Interviewer: The target is an (S)-ureidoglycine aminohydrolase cupin domain-containing protein from Streptosporangiales.

Target sequence: MTMTHLEDAVTTQLPASTPKSTSLSDQREATLPVWSAGTVETGVWECEPGVFTTARNGSHEICQILAGSATLTGEDGQVVRLVPGSIVVLPDGWKGSWRVHESLRKTYVIVHVSRDDADNVRLAAKRLP

Starting minibinder: MNSMEEAMKKFEERQAKARKAERRYKRLMRYIAKHVKDPKKREELMEEAFEEFFEEMGKIQPY

This is the structural model for those sequences.
Amino acid sequence: MTMTHLEDAVTTQLPASTPKSTSLSDQREATLPVWSAGTVETGVWECEPGVFTTARNGSHEICQILAGSATLTGEDGQVVRLVPGSIVVLPDGWKGSWRVHESLRKTYVIVHVSRDDADNVRLAAKRLP
Amino acid sequence: MNSMEEAMKKFEERQAKARKAERRYKRLMRYIAKHVKDPKKREELMEEAFEEFFEEMGKIQPY
């Protein structure tokens, strides 16, 4: 196994943008996938100003903001502002909205929990008896 | 193929699935608009279709 290296996520050029399907304001987004293995993916992402919604379905997401700014509003009413340097974790099942004020760039780590939910239940059952 | 190229290939496969899901959603919305005449029922069905699409996209494009 060899390391994967992206020297500068802040300034790297991303692939051509595409329409963001969950946008309420016709935002475009761009993604540079960097590495994936098993249930983990990581890369760099950027999105235009505007509003889009998110419904996490089968994965957790860890984000570190590199540039721009946004306000996140969760369905539970929690509101946070993201700026360069912010870390936010969106656990599986989280729903909410992103209001992007300035073109937002982040690194992301996606941890999938698909069939692993069944495995986690089996491990918990073993520990209980 | 290096690890970044592998990651890009997997991403592109997800994008293809996303485009198919969006096309199916748009066809369903057109069908509801054409065949469901009761405005209240039509609105209800469109909201349900949209919610299902949003949840599906959260699975396909978790970025």

Designer: The structures and binding effects here, however plausible, are all computed rather than measured.

Interviewer: Take M8Y/R14M in the binder's first helix, together with Y63F in its tail. The starting design has no reliable pose, so their contacts are unknown. Would you expect M8Y/R14M/Y63F to loosen its hold?

Designer: Yes, the predicted hold loosens. The mutant has no reliable pose either, so the cause is unclear. The starting design remains our baseline.

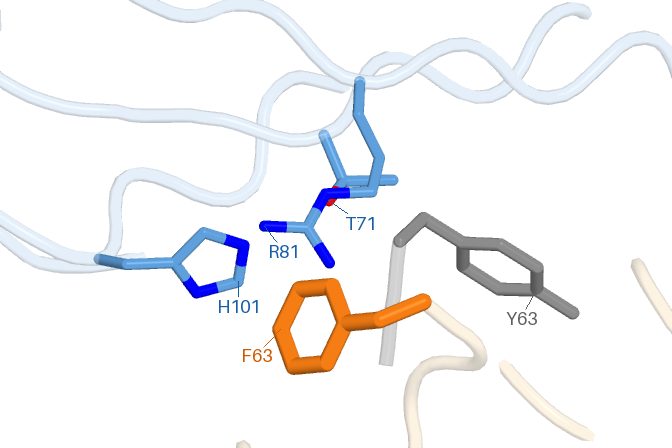
Y63F near target T71, R81 and H101, with the old binder laid onto the new pose, the old side chain gray, the new one orange and target residues blue. Only one of the repeated predictions is pictured each time, with dashes for its possible hydrogen bonds; the text counts only contacts that most of the models share.

Interviewer: M8I/R19S/F54K/P62V changes both helices and the tail, again with no known contacts. Is it a stronger or weaker binder?

Designer: Weaker, by prediction. It also finds no convincing placement, so I can't single out a mutation.

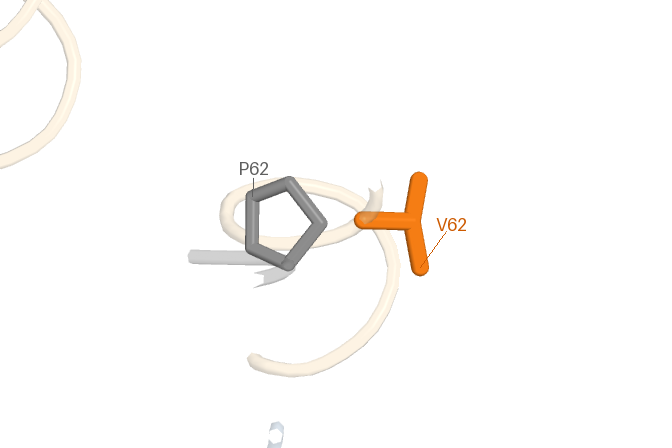
P62V, with the old binder laid onto the new pose and no target residue close enough to draw.

Interviewer: F11M replaces a first-helix aromatic, its partners unknown, with a flexible chain. Is it a stronger binder?

Designer: No, it is predicted to bind about as well. With both poses uncertain, that says little about the position, and F11 stays.

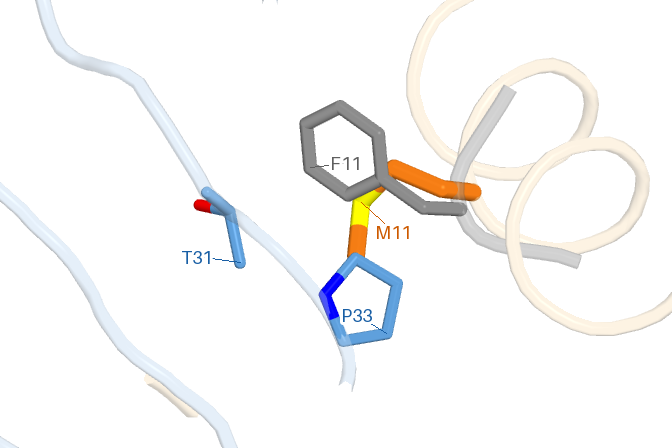
F11M beside target T31 and P33.

Interviewer: Would M57L, in the second helix and also without established contacts, be preferred over the baseline?

Designer: No, the baseline is predicted to bind better. Both side chains are hydrophobic, and no dependable pose explains the difference.

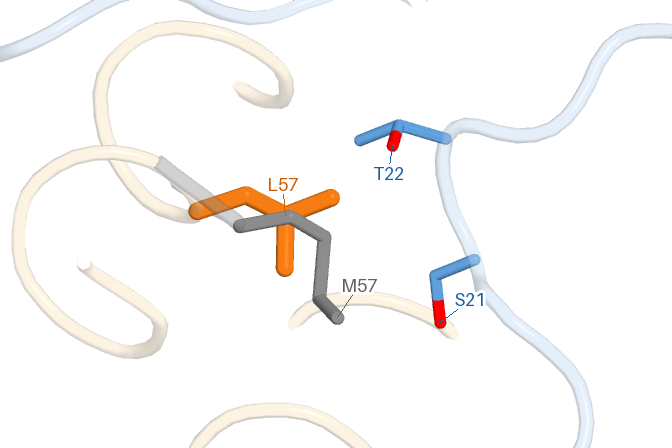
M57L beside target S21 and T22.

Interviewer: K59R is at the end of the second helix, where the lysine's partners are unknown. Does it gain or lose affinity?

Designer: It gains predicted affinity, and a credible pose appears. Binder R59 packs against and hydrogen-bonds to target N57, and forms a salt bridge with target D117. The charge is unchanged, so arginine's longer reach and broad hydrogen-bonding head probably matter. This becomes the baseline.

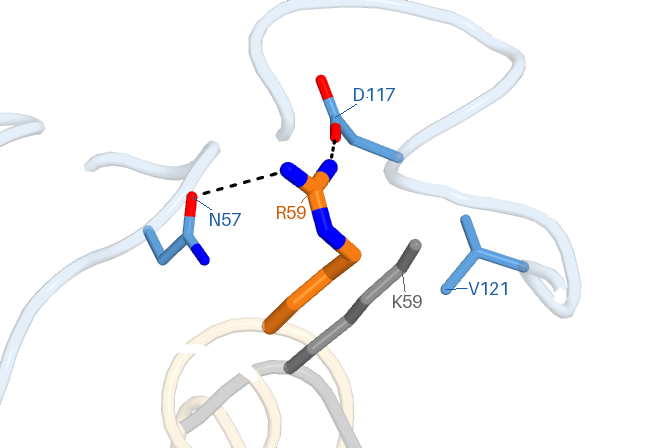
K59R with target N57, D117 and V121.

Interviewer: Binder M8 rests on target P33. Would you expect M8Q to loosen the hold?

Designer: No, the modelled hold is about the same. Glutamine rests on that proline too, suggesting the spot tolerates a polar tip. Binder R14 adds a hydrogen bond to target H112 without evident benefit. The baseline keeps M8.

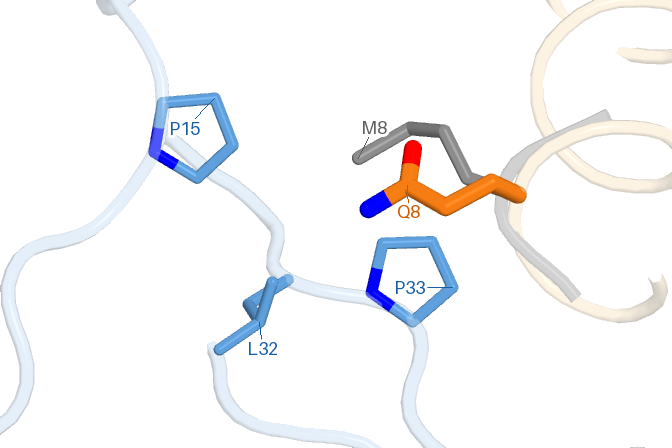
M8Q with target P15, L32 and P33.

Interviewer: Now K10S/E48D/E55Q/M57Q. Binder K10 and M57 graze target S36 and S21 respectively, and E48 has no steady partner. Binder E55 makes a salt bridge with target K95 and a backbone hydrogen bond to target N57. Stronger or weaker?

Designer: Weaker in the prediction, and the pose becomes unreliable. Glutamine cannot make that salt bridge, but any of these mutations could be responsible.

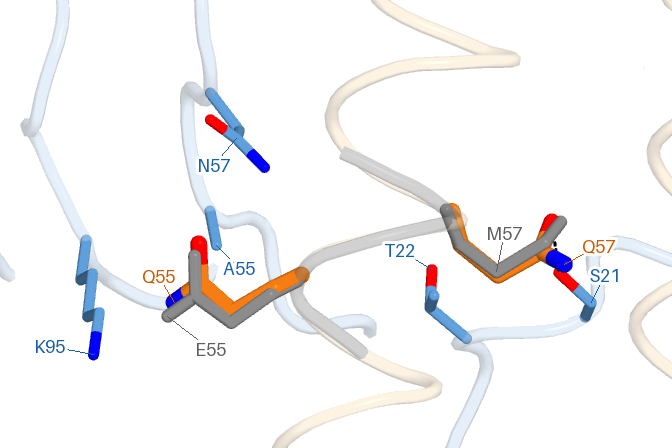
E55Q and M57Q with target S21, T22, A55, N57 and K95.

Interviewer: In R14N/K20M/R59Y, binder R14 starts out paired with target E41 and hydrogen-bonded to the target's A118 backbone. Binder R59 holds target N57 and D117, while K20 has no lasting contact. Is this a stronger binder?

Designer: No, it is predicted to be weaker, with no trustworthy pose. Removing both arginines from their acidic partners is a likely cause, though their effects aren't separated.

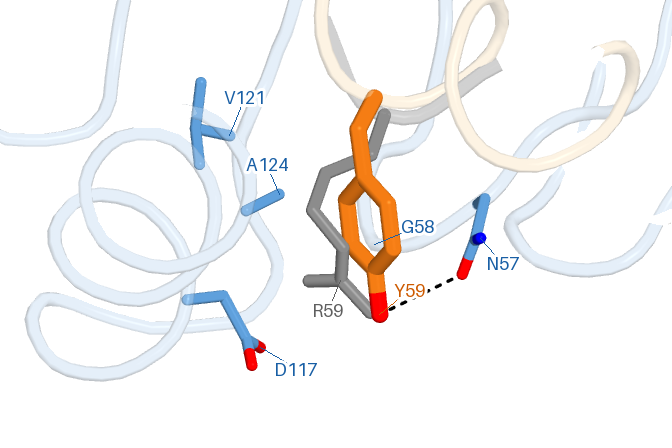
R59Y with target N57, D117 and V121.

Interviewer: Consider R27K/E52F/G58D/P62K. Binder R27 and E52 have no steady partners, and G58 brushes target A55 and N57. Binder P62 lies against target I110 and makes a backbone hydrogen bond to target R56. Would this be preferred?

Designer: No, the baseline is predicted to bind far better, and the mutant has no clear placement. Charged side chains may fit poorly where glycine and proline sit close to the target, but neither change is isolated.

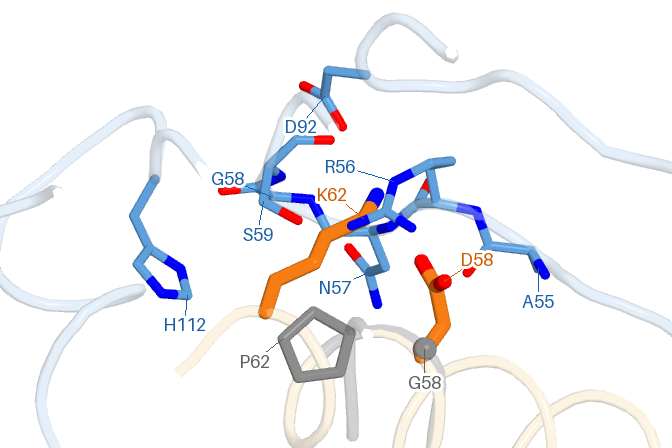
P62K and G58D laid onto the baseline pose, near target A55, R56, N57 and H112.

Interviewer: Binder F54, in the second helix, packs against target T22, T53, T54 and A55. Does F54R gain or lose affinity?

Designer: It loses a great deal of predicted affinity, along with a reliable pose. That patch of threonines and alanine offers methyl groups but no negative charge, so a long, charged arginine is probably a poor match.

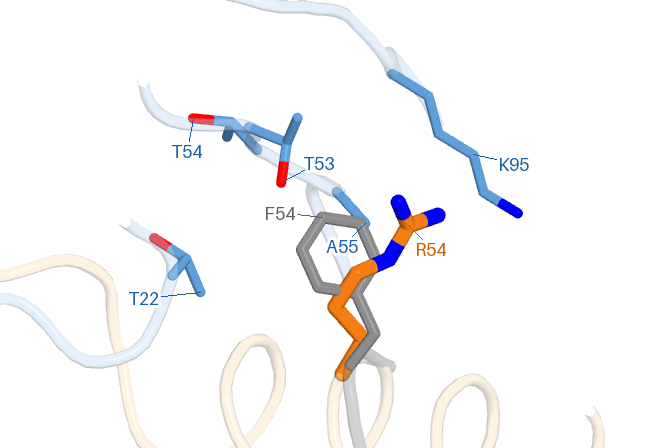
F54R laid onto the baseline pose, with target T22, T53, T54, A55 and K95.

Interviewer: Binder A7 sits against target P33 and W35, and R59 holds target N57 and D117. Binder Y63 lies on target E41, Y108 and I110, hydrogen-bonding to the glutamate. Would you expect A7I/R59G/Y63G to loosen the hold?

Designer: Yes, sharply in the prediction, leaving no dependable pose. The glycines remove large contacting side chains, and isoleucine may crowd the space alanine fills. Their shares are unknown.

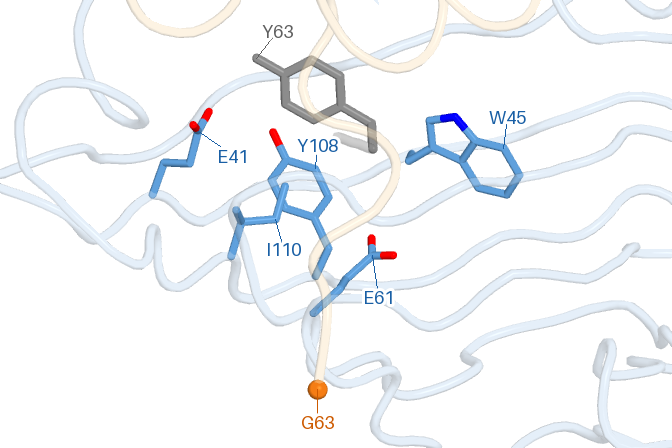
Y63G laid onto the baseline pose, with target E41, W45, Y108 and I110.

Interviewer: Back to binder F54, on target T22 and T53 through A55. Is F54V stronger or weaker than the baseline?

Designer: Much stronger, as predicted. Valine touches the same residues, so I infer that a compact hydrophobic group fits there better than phenylalanine or arginine. Binder F50 now reaches target L24, and binder R14 trades the target's A118 backbone for H112, among other small rearrangements. F54V joins the baseline.

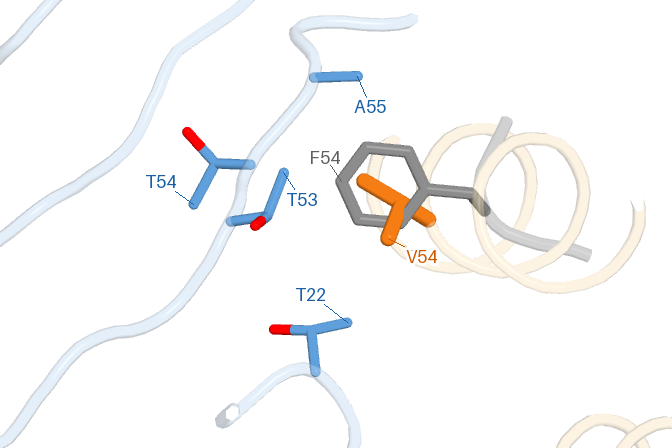
F54V with target T22, T53, T54 and A55.

Interviewer: Binder P62 still has its backbone bond to target R56 and its packing on target I110. Is P62M a stronger binder?

Designer: No, it is predicted to be far weaker. Methionine makes no steady contact, the pose shifts, and binder E22 and F50 lose their packing on target S21 and T53 respectively. Proline's rigid ring probably helps position the tail.

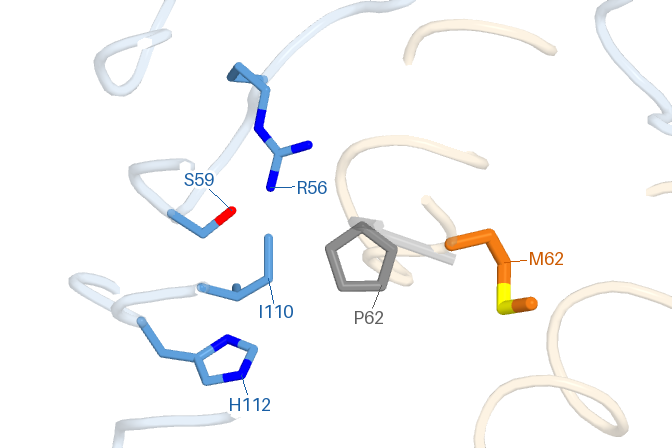
P62M with target R56, S59, I110 and H112.

Interviewer: Take A7K/E55Q/Y63D. Binder A7 touches target P33 and W35, E55 engages target N57 and K95, and Y63 now rests on target T31 and Y108. Would it be preferred?

Designer: No, the prediction strongly favors the baseline, and the mutant's pose is uncertain. Charges at binder positions 7 and 63 would meet largely nonpolar surfaces, a plausible cost, though E55Q may contribute.

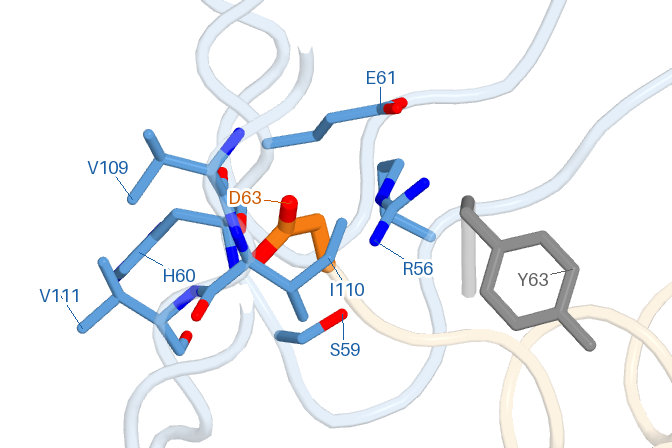
Y63D laid onto the baseline pose, near target R56, E61 and I110.

Interviewer: M8P/F11Q/R14Y runs along the first helix. Binder M8 and F11 lie on target P33, F11 also touches target T31, and R14 bonds to target E41 and H112. Does it gain or lose affinity?

Designer: It loses predicted affinity heavily, and no convincing pose remains. Proline may distort the helix, glutamine lacks a ring for packing, and tyrosine cannot form the salt bridge. Any could matter.

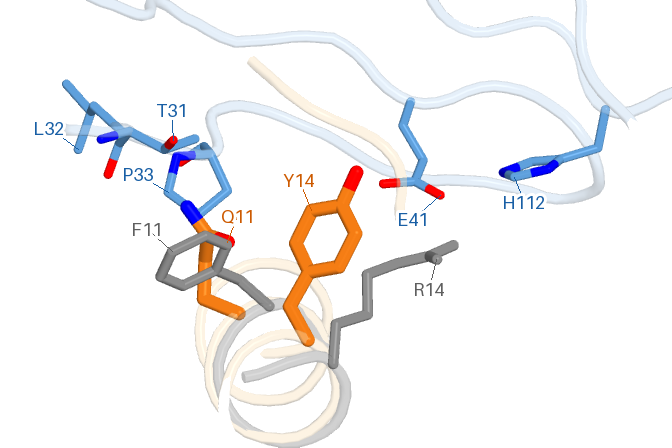
F11Q and R14Y laid onto the baseline pose, with target T31, P33, E41 and H112.

Interviewer: Binder F11 covers target T31 and P33, E55 engages target K95 and N57, and M57 touches target T22. Would you expect F11H/E55L/M57I to loosen the hold?

Designer: No, the modelled hold tightens. Binder H11 keeps the ring's contacts. Binder L55 gives up the salt bridge but keeps the backbone bond and packs on target A55 and N57, while binder I57 touches target S21 as well as T22. Added packing may explain the gain, though no mutation is isolated. Evidently the K95 salt bridge is dispensable here. All three carry forward.

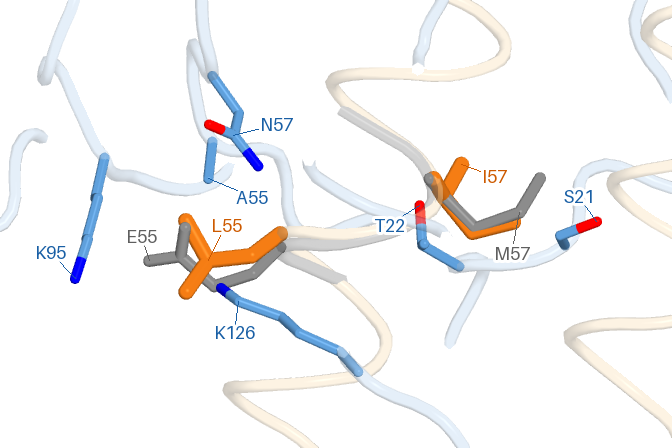
E55L and M57I with target S21, T22, A55, N57 and K95.

Interviewer: Now H11Y/F53L/R59N/P62W. Binder H11 meets target T31 and P33, F53 meets target S21, and R59 holds target N57 and D117. Binder P62 bonds to target R56 and touches target I110 and H112. Stronger or weaker?

Designer: Far weaker, by prediction, although much of the contact survives. Binder Y11 keeps its partners, and W62 keeps its own while adding target E41. But binder L53 only skims target S21, and N59 retains target N57 without the D117 salt bridge. Those losses, or the missing proline's rigidity, may outweigh the new packing.

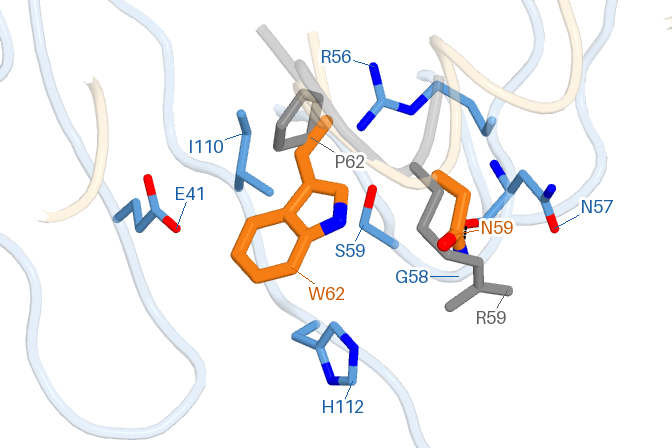
P62W and R59N with target E41, R56, N57, I110 and H112.

Interviewer: Consider M8Q/F50Y/F53H/Q61L. Binder M8 packs on target P33, F50 on target L24 and T53, and F53 on target S21. Binder Q61 grazes target S21 and E29. Is this a stronger binder?

Designer: Yes, it is predicted to be stronger. Binder Y50 keeps its packing, extends it to target T22, and hydrogen-bonds to the target's T22 backbone and to both backbone and side chain of T53. Binder H53 adds a hydrogen bond to target S21. Binder Q8 stays on target P33, and L61 only brushes target E29. Since M8Q alone was neutral earlier, I suspect the polar rings, which suit this serine- and threonine-rich surface, but their effect isn't isolated. All four are kept.

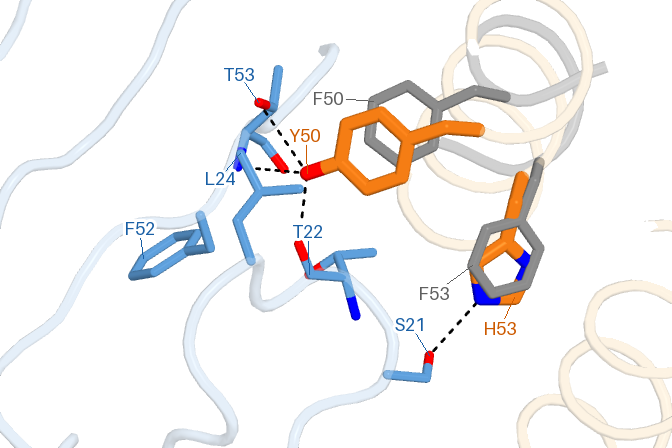
F50Y and F53H with target S21, T22, L24, F52 and T53.

Interviewer: Which design comes out best overall?

Designer: That one, which is predicted to bind far better than the start and has a well-defined modelled interface. It carries M8Q/F11H/F50Y/F53H/V54's change F54V/E55L/M57I/K59R/Q61L.

Its sequence: MNSMEEAQKKHEERQAKARKAERRYKRLMRYIAKHVKDPKKREELMEEAYEEHVLEIGRILPY

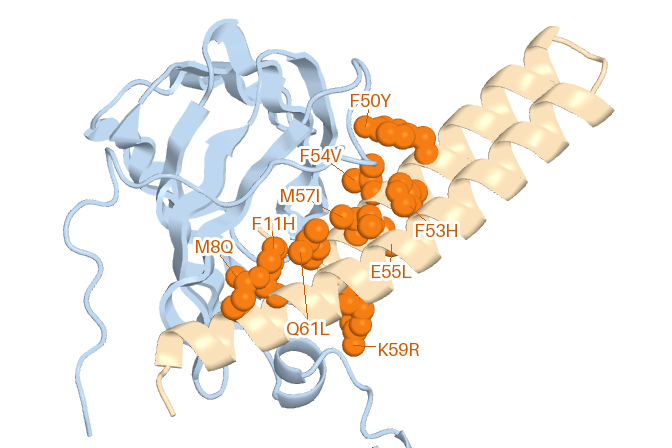
The final complex, with the target pale blue, the binder pale orange and side chains that differ from the start as orange spheres.

Interviewer: What does this target want from a binder?

Designer: In the second helix, the predictions most clearly favor a compact hydrophobic residue, valine, at binder position 54, against target T22 and T53 through A55. They also favor arginine over lysine at binder 59, beside target N57, although its salt bridge to target D117 is absent from the final model. Hydrogen-bonding rings at binder 50 and 53 and aliphatic side chains at 55 and 57 appear helpful, on evidence from combined mutations.

In the first helix, the favored design has a small A7 against target P33 and W35, a ring at binder 11 over target T31 and P33, and R14 paired with target E41. Binder position 8 accepts methionine or glutamine. In the tail, the predictions favor P62 bonded to target R56, and Y63 lying on target T31, Y108 and I110.

They argue against arginine at binder 54 and against replacing P62. More tentatively, avoid bulk at binder 7, proline within the first helix, and the loss of binder R14, R59 or Y63.